# Fitting a minibinder to a 2OG-Fe(II) oxygenase

The binder covers a broad surface of a 2OG-Fe(II) oxygenase, built mostly from β-strands. Aliphatic and aromatic side chains line this surface, with arginines and lysines among them.

Target sequence: MFNWEPGRQGTGYEKLKIWNRWRYFSQFKWDIYLLRYPTGSGIPKHRDPVPKHRHYRLNIYLRNAKAGGVPEHDGAIISNRFFTLFRPDIHEHSVSTVTVGTRYVLSIGLSKLVVE

Starting binder, 94 residues with four helices: QLSPKARKVFDYLKKIIKAAMALMALVVEGGFDGPFDLDDLDFDDFEDAAEAVQDFLDEADDEAYDDELDDLFDLDDEEREEIIAALQKFLKKQ

Modelled complex:
Amino acid sequence: MFNWEPGRQGTGYEKLKIWNRWRYFSQFKWDIYLLRYPTGSGIPKHRDPVPKHRHYRLNIYLRNAKAGGVPEHDGAIISNRFFTLFRPDIHEHSVSTVTVGTRYVLSIGLSKLVVE
Amino acid sequence: QLSPKARKVFDYLKKIIKAAMALMALVVEGGFDGPFDLDDLDFDDFEDAAEAVQDFLDEADDEAYDDELDDLFDLDDEEREEIIAALQKFLKKQ
Repeated sequence: MFNWEPGRQGTGYEKLKIWNRWRYFSQFKWDIYLLRYPTGSGIPKHRDPVPKHRHYRLNIYLRNAKAGGVPEHDGAIISNRFFTLFRPDIHEHSVSTVTVGTRYVLSIGLSKLVVE
Repeated sequence: QLSPKARKVFDYLKKIIKAAMALMALVVEGGFDGPFDLDDLDFDDFEDAAEAVQDFLDEADDEAYDDELDDLFDLDDEEREEIIAALQKFLKKQ
């Protein structure tokens, strides 16, 4: 039963979990989602801290909306028209409202445990 | 068993996921502990991995692929479930 689920912000974007590996003892924790941003959806500026982890996100732009749905990031490790690799735990990021079409993103997260 | 349409989506996503996870592992100290062997990928450093991901996406930006991707992202619930199950099986092989 793998159906689209609403995103946490309640802004109309949806996510489909492909895979998740959050082993308690692992140094590295992975997640893979397919994201769908239908017309009228977006996500306001935010950060996604993960306690005791450095959190990395690679967003791969599979299909851009025809209008709106523009991603913005305060910082990135690498960013181009095809993908952005960044730190969502420390950099604010957003997606403007999609006004025409639907945006699809393949989103891959990697959280590395930080020992203090 | 995947239909021909679903097989195309699976193969496309599998290739991108492999390259993308390799790219992320090269950025994050401590190496790769993911579900597949990085030695099967011809990536020696960050720049090579980033280029490979970009090359996959450039090929997918082909006009023919664009039309099929529009159709494939509107898959029905059964086709979607089959693709996700196949990807999960691939990712759990390790």

Every structure and effect described here comes from computation, not measurement. Each design makes replacements in the template, meaning the best binder so far.

## 1. F32L

Binder loop residue F32 rests on target W30. What does F32L do to affinity?

It raises predicted affinity greatly, and this design becomes the template. L32 only grazes target Y56 and I77, but binder D33 gains a salt bridge to target R54, binder F36 pairs backbones with target I77, and binder L38 meets target I78. Leucine probably lets the loop settle differently.

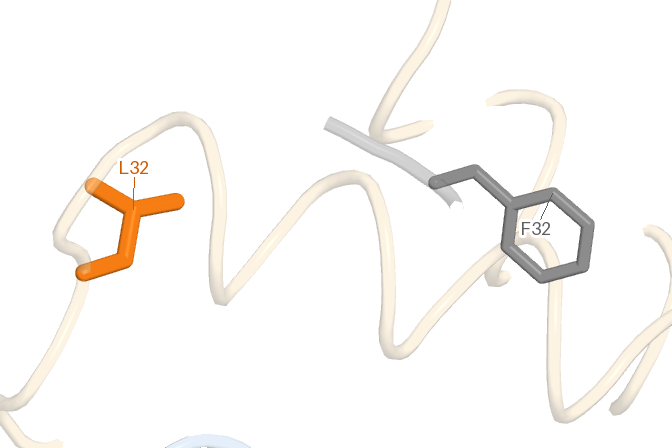
F32L with the old binder overlaid on the new pose, old side chain gray and new orange, with no target residue (otherwise blue) near enough to draw. Each close-up shows one of several predicted models, with close polar atoms joined by dashes; some don't hold up in repeat predictions, and the text doesn't count them.

## 2. Q94N

The binder's terminal Q94 brushes target R21. Does Q94N favour binding or disfavour it?

The prediction is that it disfavours it. N94 has no lasting contact, and the three loop contacts just gained disappear. The local contacts do not explain that distant loss.

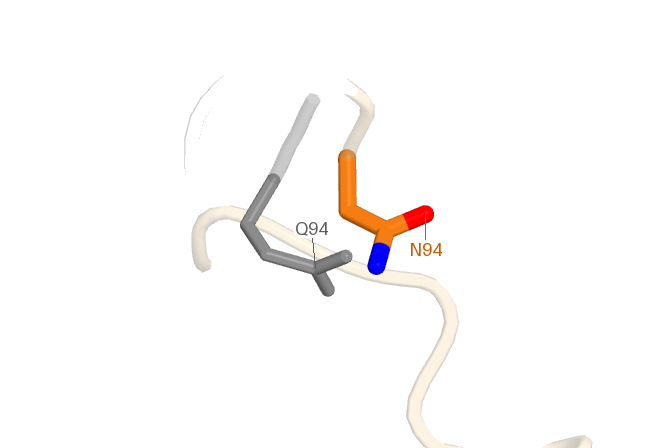
Q94N, with no target residue near enough to draw.

## 3. A25T+E47D

Binder A25 grazes target W30 and L110, while binder E47 has no regular partner. What is the expected effect of A25T+E47D?

It is expected to enhance binding, and both replacements are kept. Their own contacts stay unchanged, but binder D33, F36 and F56 gain target Y56, I78 and F83, respectively. The benefit seems indirect and could come from either replacement.

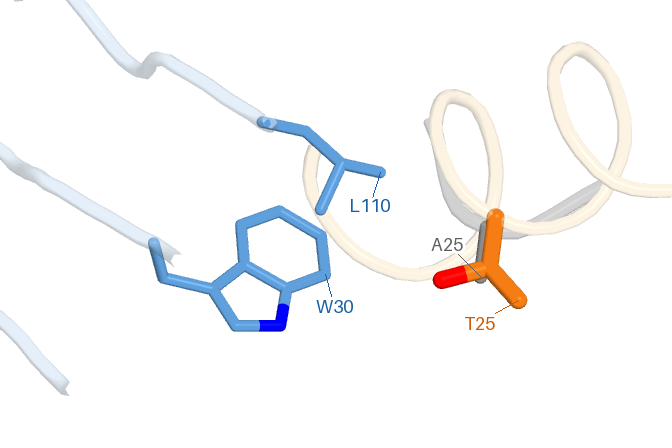
A25T beside target W30 and L110.

## 4. M21V+M24I

In helix 1, binder M21 touches target W19 and W30, and binder M24 nestles among target W30, Y56, R57, L58, L85, I108, G109 and L110. Does M21V+M24I push affinity up or down?

Down, as modelled. V21 keeps only target W30, and I24 loses target Y56, R57, L85 and G109. Shorter, branched side chains probably lack methionine's reach.

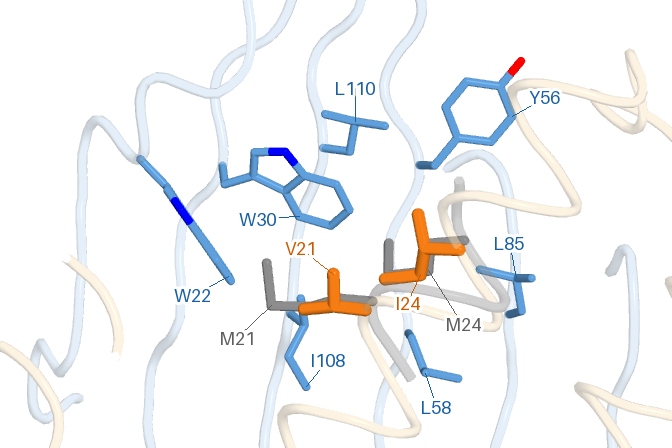
M21V+M24I near target W30, Y56, L58, I108 and L110.

## 5. T25P+L32P

Binder T25 skims target W30 and L110, and binder L32 skims target I77. What does T25P+L32P do to affinity?

It lowers predicted affinity sharply. P25 presses on target W30 and L110, P32 makes no lasting contact, and the binder shifts. Proline lacks an amide hydrogen and restricts the backbone, so it may distort the helix, the loop or both.

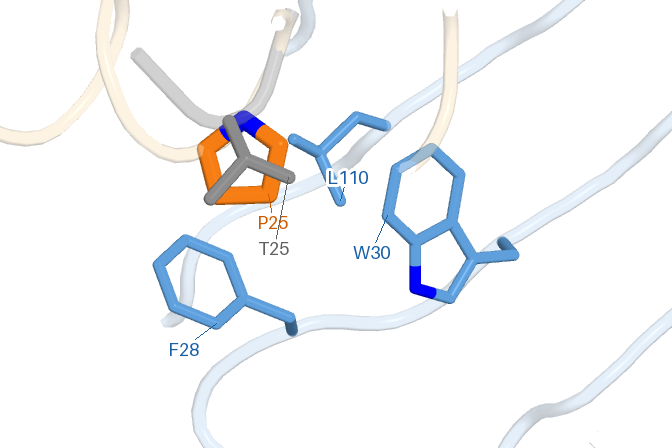
T25P beside target F28, W30 and L110.

## 6. D33I+Q94A

Binder D33 forms salt bridges with target R54 and R87 and hydrogen-bonds to target Y56. Binder Q94's backbone bonds to target R21 and R23. Does D33I+Q94A favour binding or disfavour it?

It strongly disfavours modelled binding. I33 lies against target F28, and A94 merely brushes target R23. Losing the acid's polar network is a plausible cause, though Q94A may contribute.

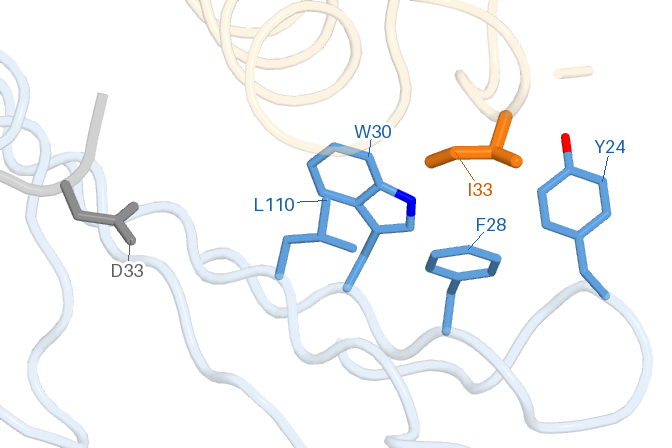
D33I near target Y24, F28, W30 and L110, with the old binder overlaid on the new pose.

## 7. V28A+F90Y

Binder V28 contacts target F28, Y56, L110 and K112, while binder F90 has no regular partner. What should we expect of V28A+F90Y?

It is expected to enhance binding, and this becomes the template. A28 retains target Y56 and hydrogen-bonds through its backbone to target K112, while Y90 remains unengaged. A smaller side chain may seat the helix better, but neither replacement is tested alone.

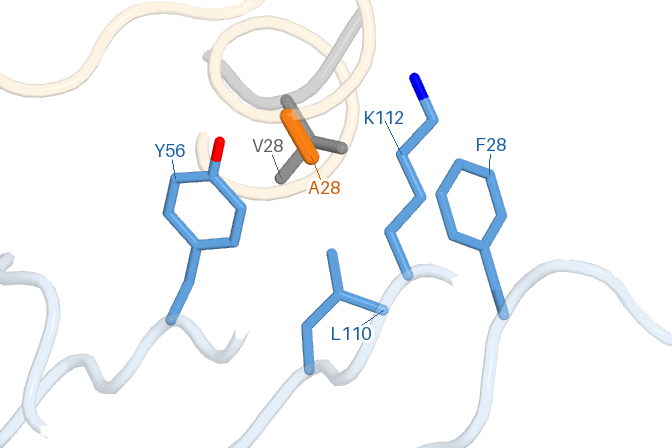
V28A among target F28, Y56, L110 and K112.

## 8. I17D+I84F

Binder I17 touches target L106, and binder I84, in helix 4, touches target F2 and L16. Does I17D+I84F push affinity up or down?

Predicted affinity goes down. D17 only grazes target I32 and I108, while F84 trades target F2 for L34. A charge beside hydrophobic residues is probably costly, and the ring may also fit less well.

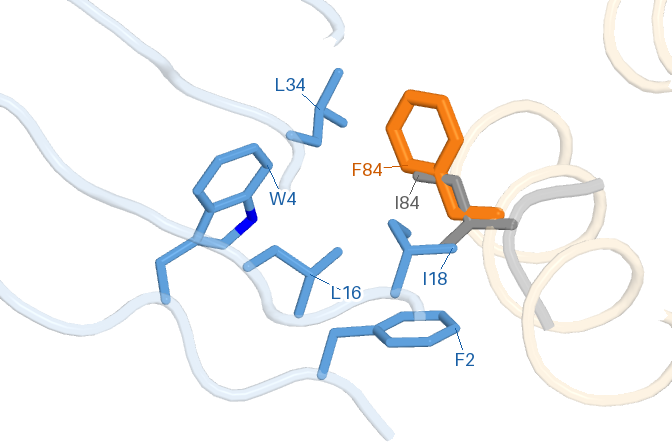
I84F among target F2, W4, L16, I18 and L34.

## 9. M24Y+E81L

Binder M24 fills the pocket around target W30, Y56 and L110, and binder E81 lies against target F2. What does M24Y+E81L do to affinity?

It lowers predicted affinity greatly. The binder cannot be placed reliably, so its new contacts are unknown. Tyrosine may be too bulky and rigid for the pocket, although E81L could share the blame.

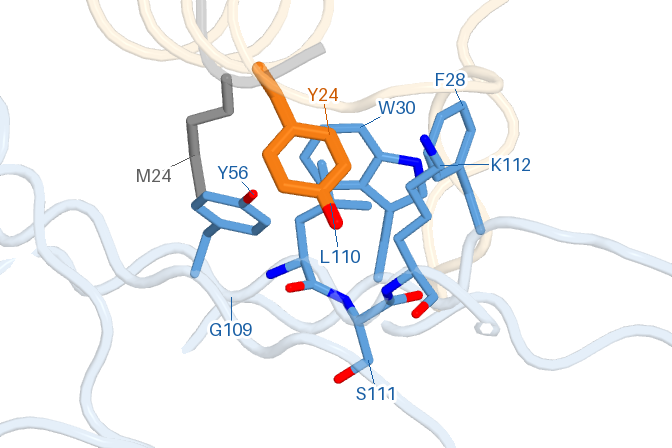
M24Y overlaid on the earlier pose, near target F28, W30, Y56 and L110.

## 10. F73L+L87F

Binder F73, in helix 3, rests on target L62, R63 and Y104, while binder L87 brushes target I18. Does F73L+L87F favour binding or disfavour it?

It heavily disfavours computed binding. L73 retains only target Y104, F87 still just brushes target I18, and the binder moves. The ring at position 73 may act as an anchor.

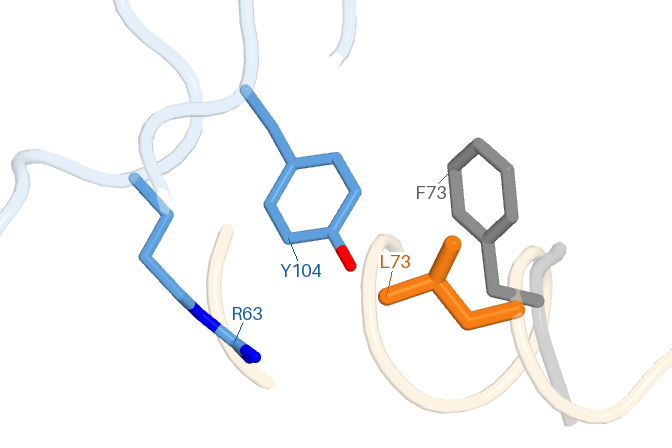
F73L beside target R63 and Y104, with the old binder overlaid on the new pose.

## 11. G34N+P35L

Binder loop residues G34 and P35 both skim target A76 and I77. What is the expected effect of G34N+P35L?

It is expected to diminish binding. N34 grazes target A76, I77 and H91, and L35 grazes target I77 and I78. The larger side chains add no firm contact and may disturb a turn suited to glycine and proline.

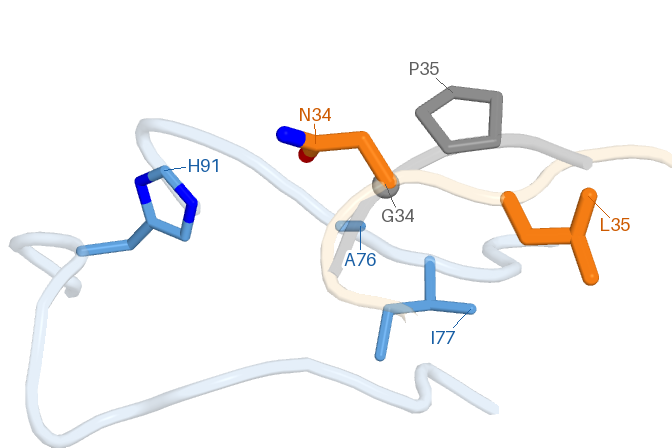
G34N+P35L beside target A76, I77 and H91.

## 12. F73Q+I84L

Binder F73 contacts target L62, R63 and Y104, and binder I84 contacts target F2 and L16. Does F73Q+I84L push affinity up or down?

Down, by prediction. Q73 hydrogen-bonds to target R63 but loses the packing, whereas L84 keeps both partners and adds target I18. The missing ring therefore seems the likelier cause.

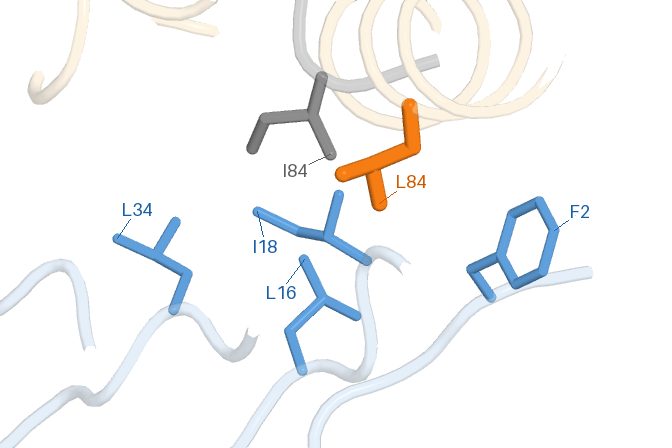
I84L among target F2, L16, I18 and L34.

## 13. L91V

In helix 4, binder L91 leans on target W19 and hydrogen-bonds to it through the backbone. What does L91V do to affinity?

It lowers computed affinity. V91 touches target W19 and I32, but the hydrogen bond goes, as does binder M21's contact with that tryptophan. Leucine's length and stronger helix preference may position this region better.

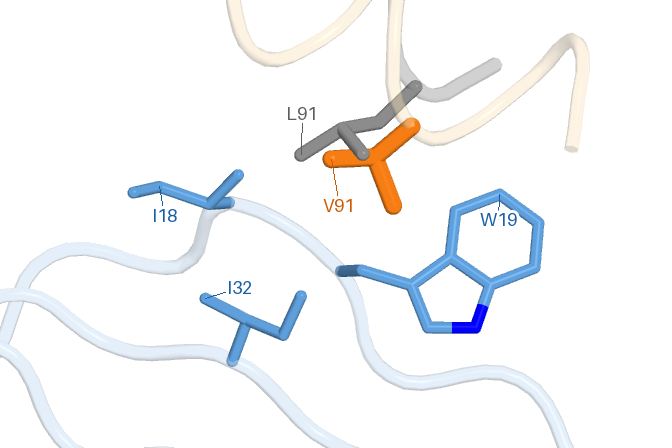
L91V beside target I18, W19 and I32.

## 14. M21T+L32N

Binder M21 spans target W19 and W30, while binder L32 brushes target Y56 and I77. Does M21T+L32N favour binding or disfavour it?

It strongly disfavours predicted binding. T21 keeps only target W30, N32 has no lasting partner, and the binder shifts, losing its D33 salt bridge to target R54. Small polar side chains probably suit one or both sites poorly.

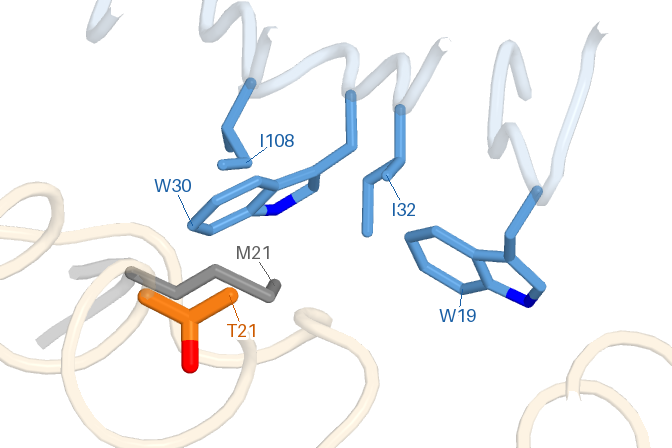
M21T among target W19, W30, I32 and I108.

## 15. V27A+D76S

Binder V27 touches target Y56, I77 and L85, while binder loop residue D76 has no regular partner. What should we expect of V27A+D76S?

It is expected to enhance binding, and both replacements join the template. A27 keeps only target Y56, and S76 stays unengaged. Binder L32 and D33 gain backbone hydrogen bonds to target Y56 and H91, respectively, although the salt bridge to target R54 goes. Alanine may make room for the loop, but a contribution from D76S cannot be excluded.

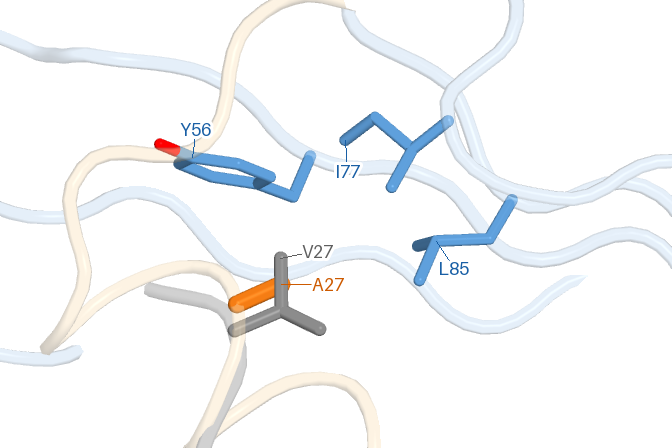
V27A beside target Y56, I77 and L85.

## 16. P35G+F43Y

Binder P35 now rests on target G75, while binder loop residue F43 makes no lasting contact. Does P35G+F43Y push affinity up or down?

Modelled affinity goes down. Neither new residue engages the target, binder L38 loses target I78, and binder F56 loses target L58 and I60. Glycine may loosen a loop that proline held in shape.

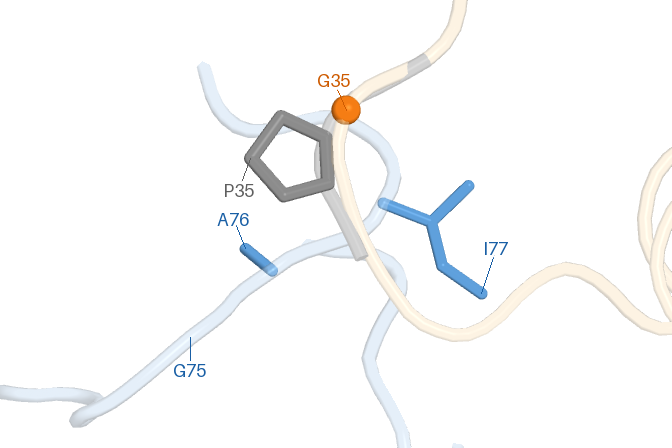
P35G beside target G75, A76 and I77.

## 17. G34H+D74Y

Binder G34 skims target G75, A76 and I77, while binder D74, in helix 3, has no regular partner. What does G34H+D74Y do to affinity?

It lowers predicted affinity steeply. H34 grazes target A76 and I77, Y74 grazes target R63, and binder F56 loses target I60. These modest changes hardly explain the drop, though the loop may need glycine's backbone freedom.

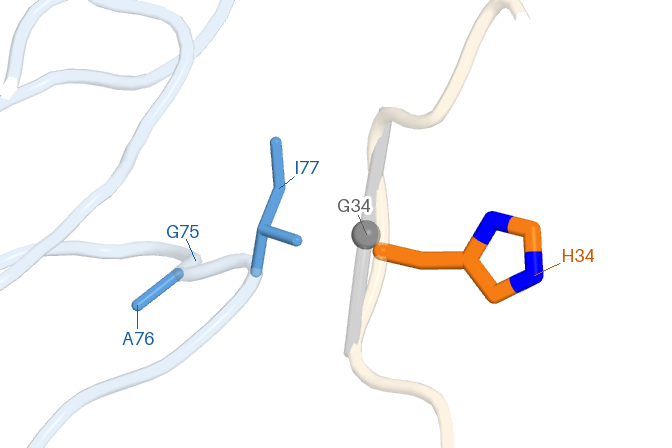
G34H beside target G75, A76 and I77.

## What this target wants

Design 15 is the best overall, with far better predicted binding than the start. It carries A25T+V27A+V28A+F32L+E47D+D76S+F90Y.

Its sequence: QLSPKARKVFDYLKKIIKAAMALMTLAAEGGLDGPFDLDDLDFDDFDDAAEAVQDFLDEADDEAYDDELDDLFDLSDEEREEIIAALQKYLKKQ

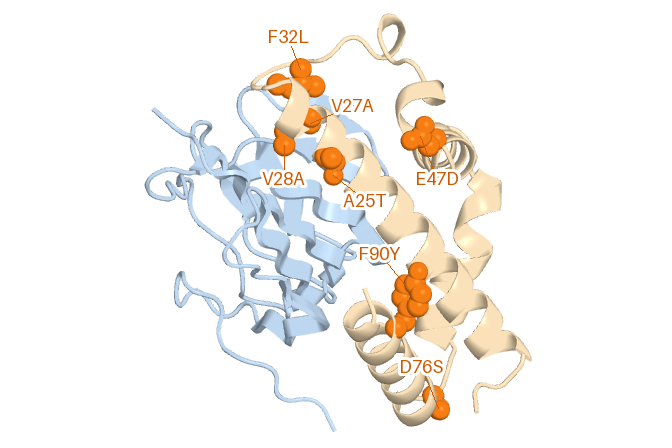
The final complex, with the target pale blue, the binder pale orange and side chains that differ from the start as orange spheres.

The predictions favour long, flexible hydrophobic side chains on helix 1: binder M21 across target W19 and W30, and binder M24 in the pocket around target Y56, L58 and L110. They also favour an aromatic binder F73 against target L62, R63 and Y104, binder I84 against target F2 and L16, and binder L91 against target W19.

Around target Y56 and I77, they favour alanines at binder positions 27 and 28, followed by a loop of L32, D33, G34 and P35, in a stretch that offers the target backbone hydrogen bonds.

They argue against proline at binder positions 25 and 32, charge at 17, short side chains at 21, branching or a ring at 24, a hydrophobic residue at 33, bulk at 34, and shortening L91 or Q94. Only F32L, Q94N and L91V are tested singly, so the other preferences are inferences from paired replacements.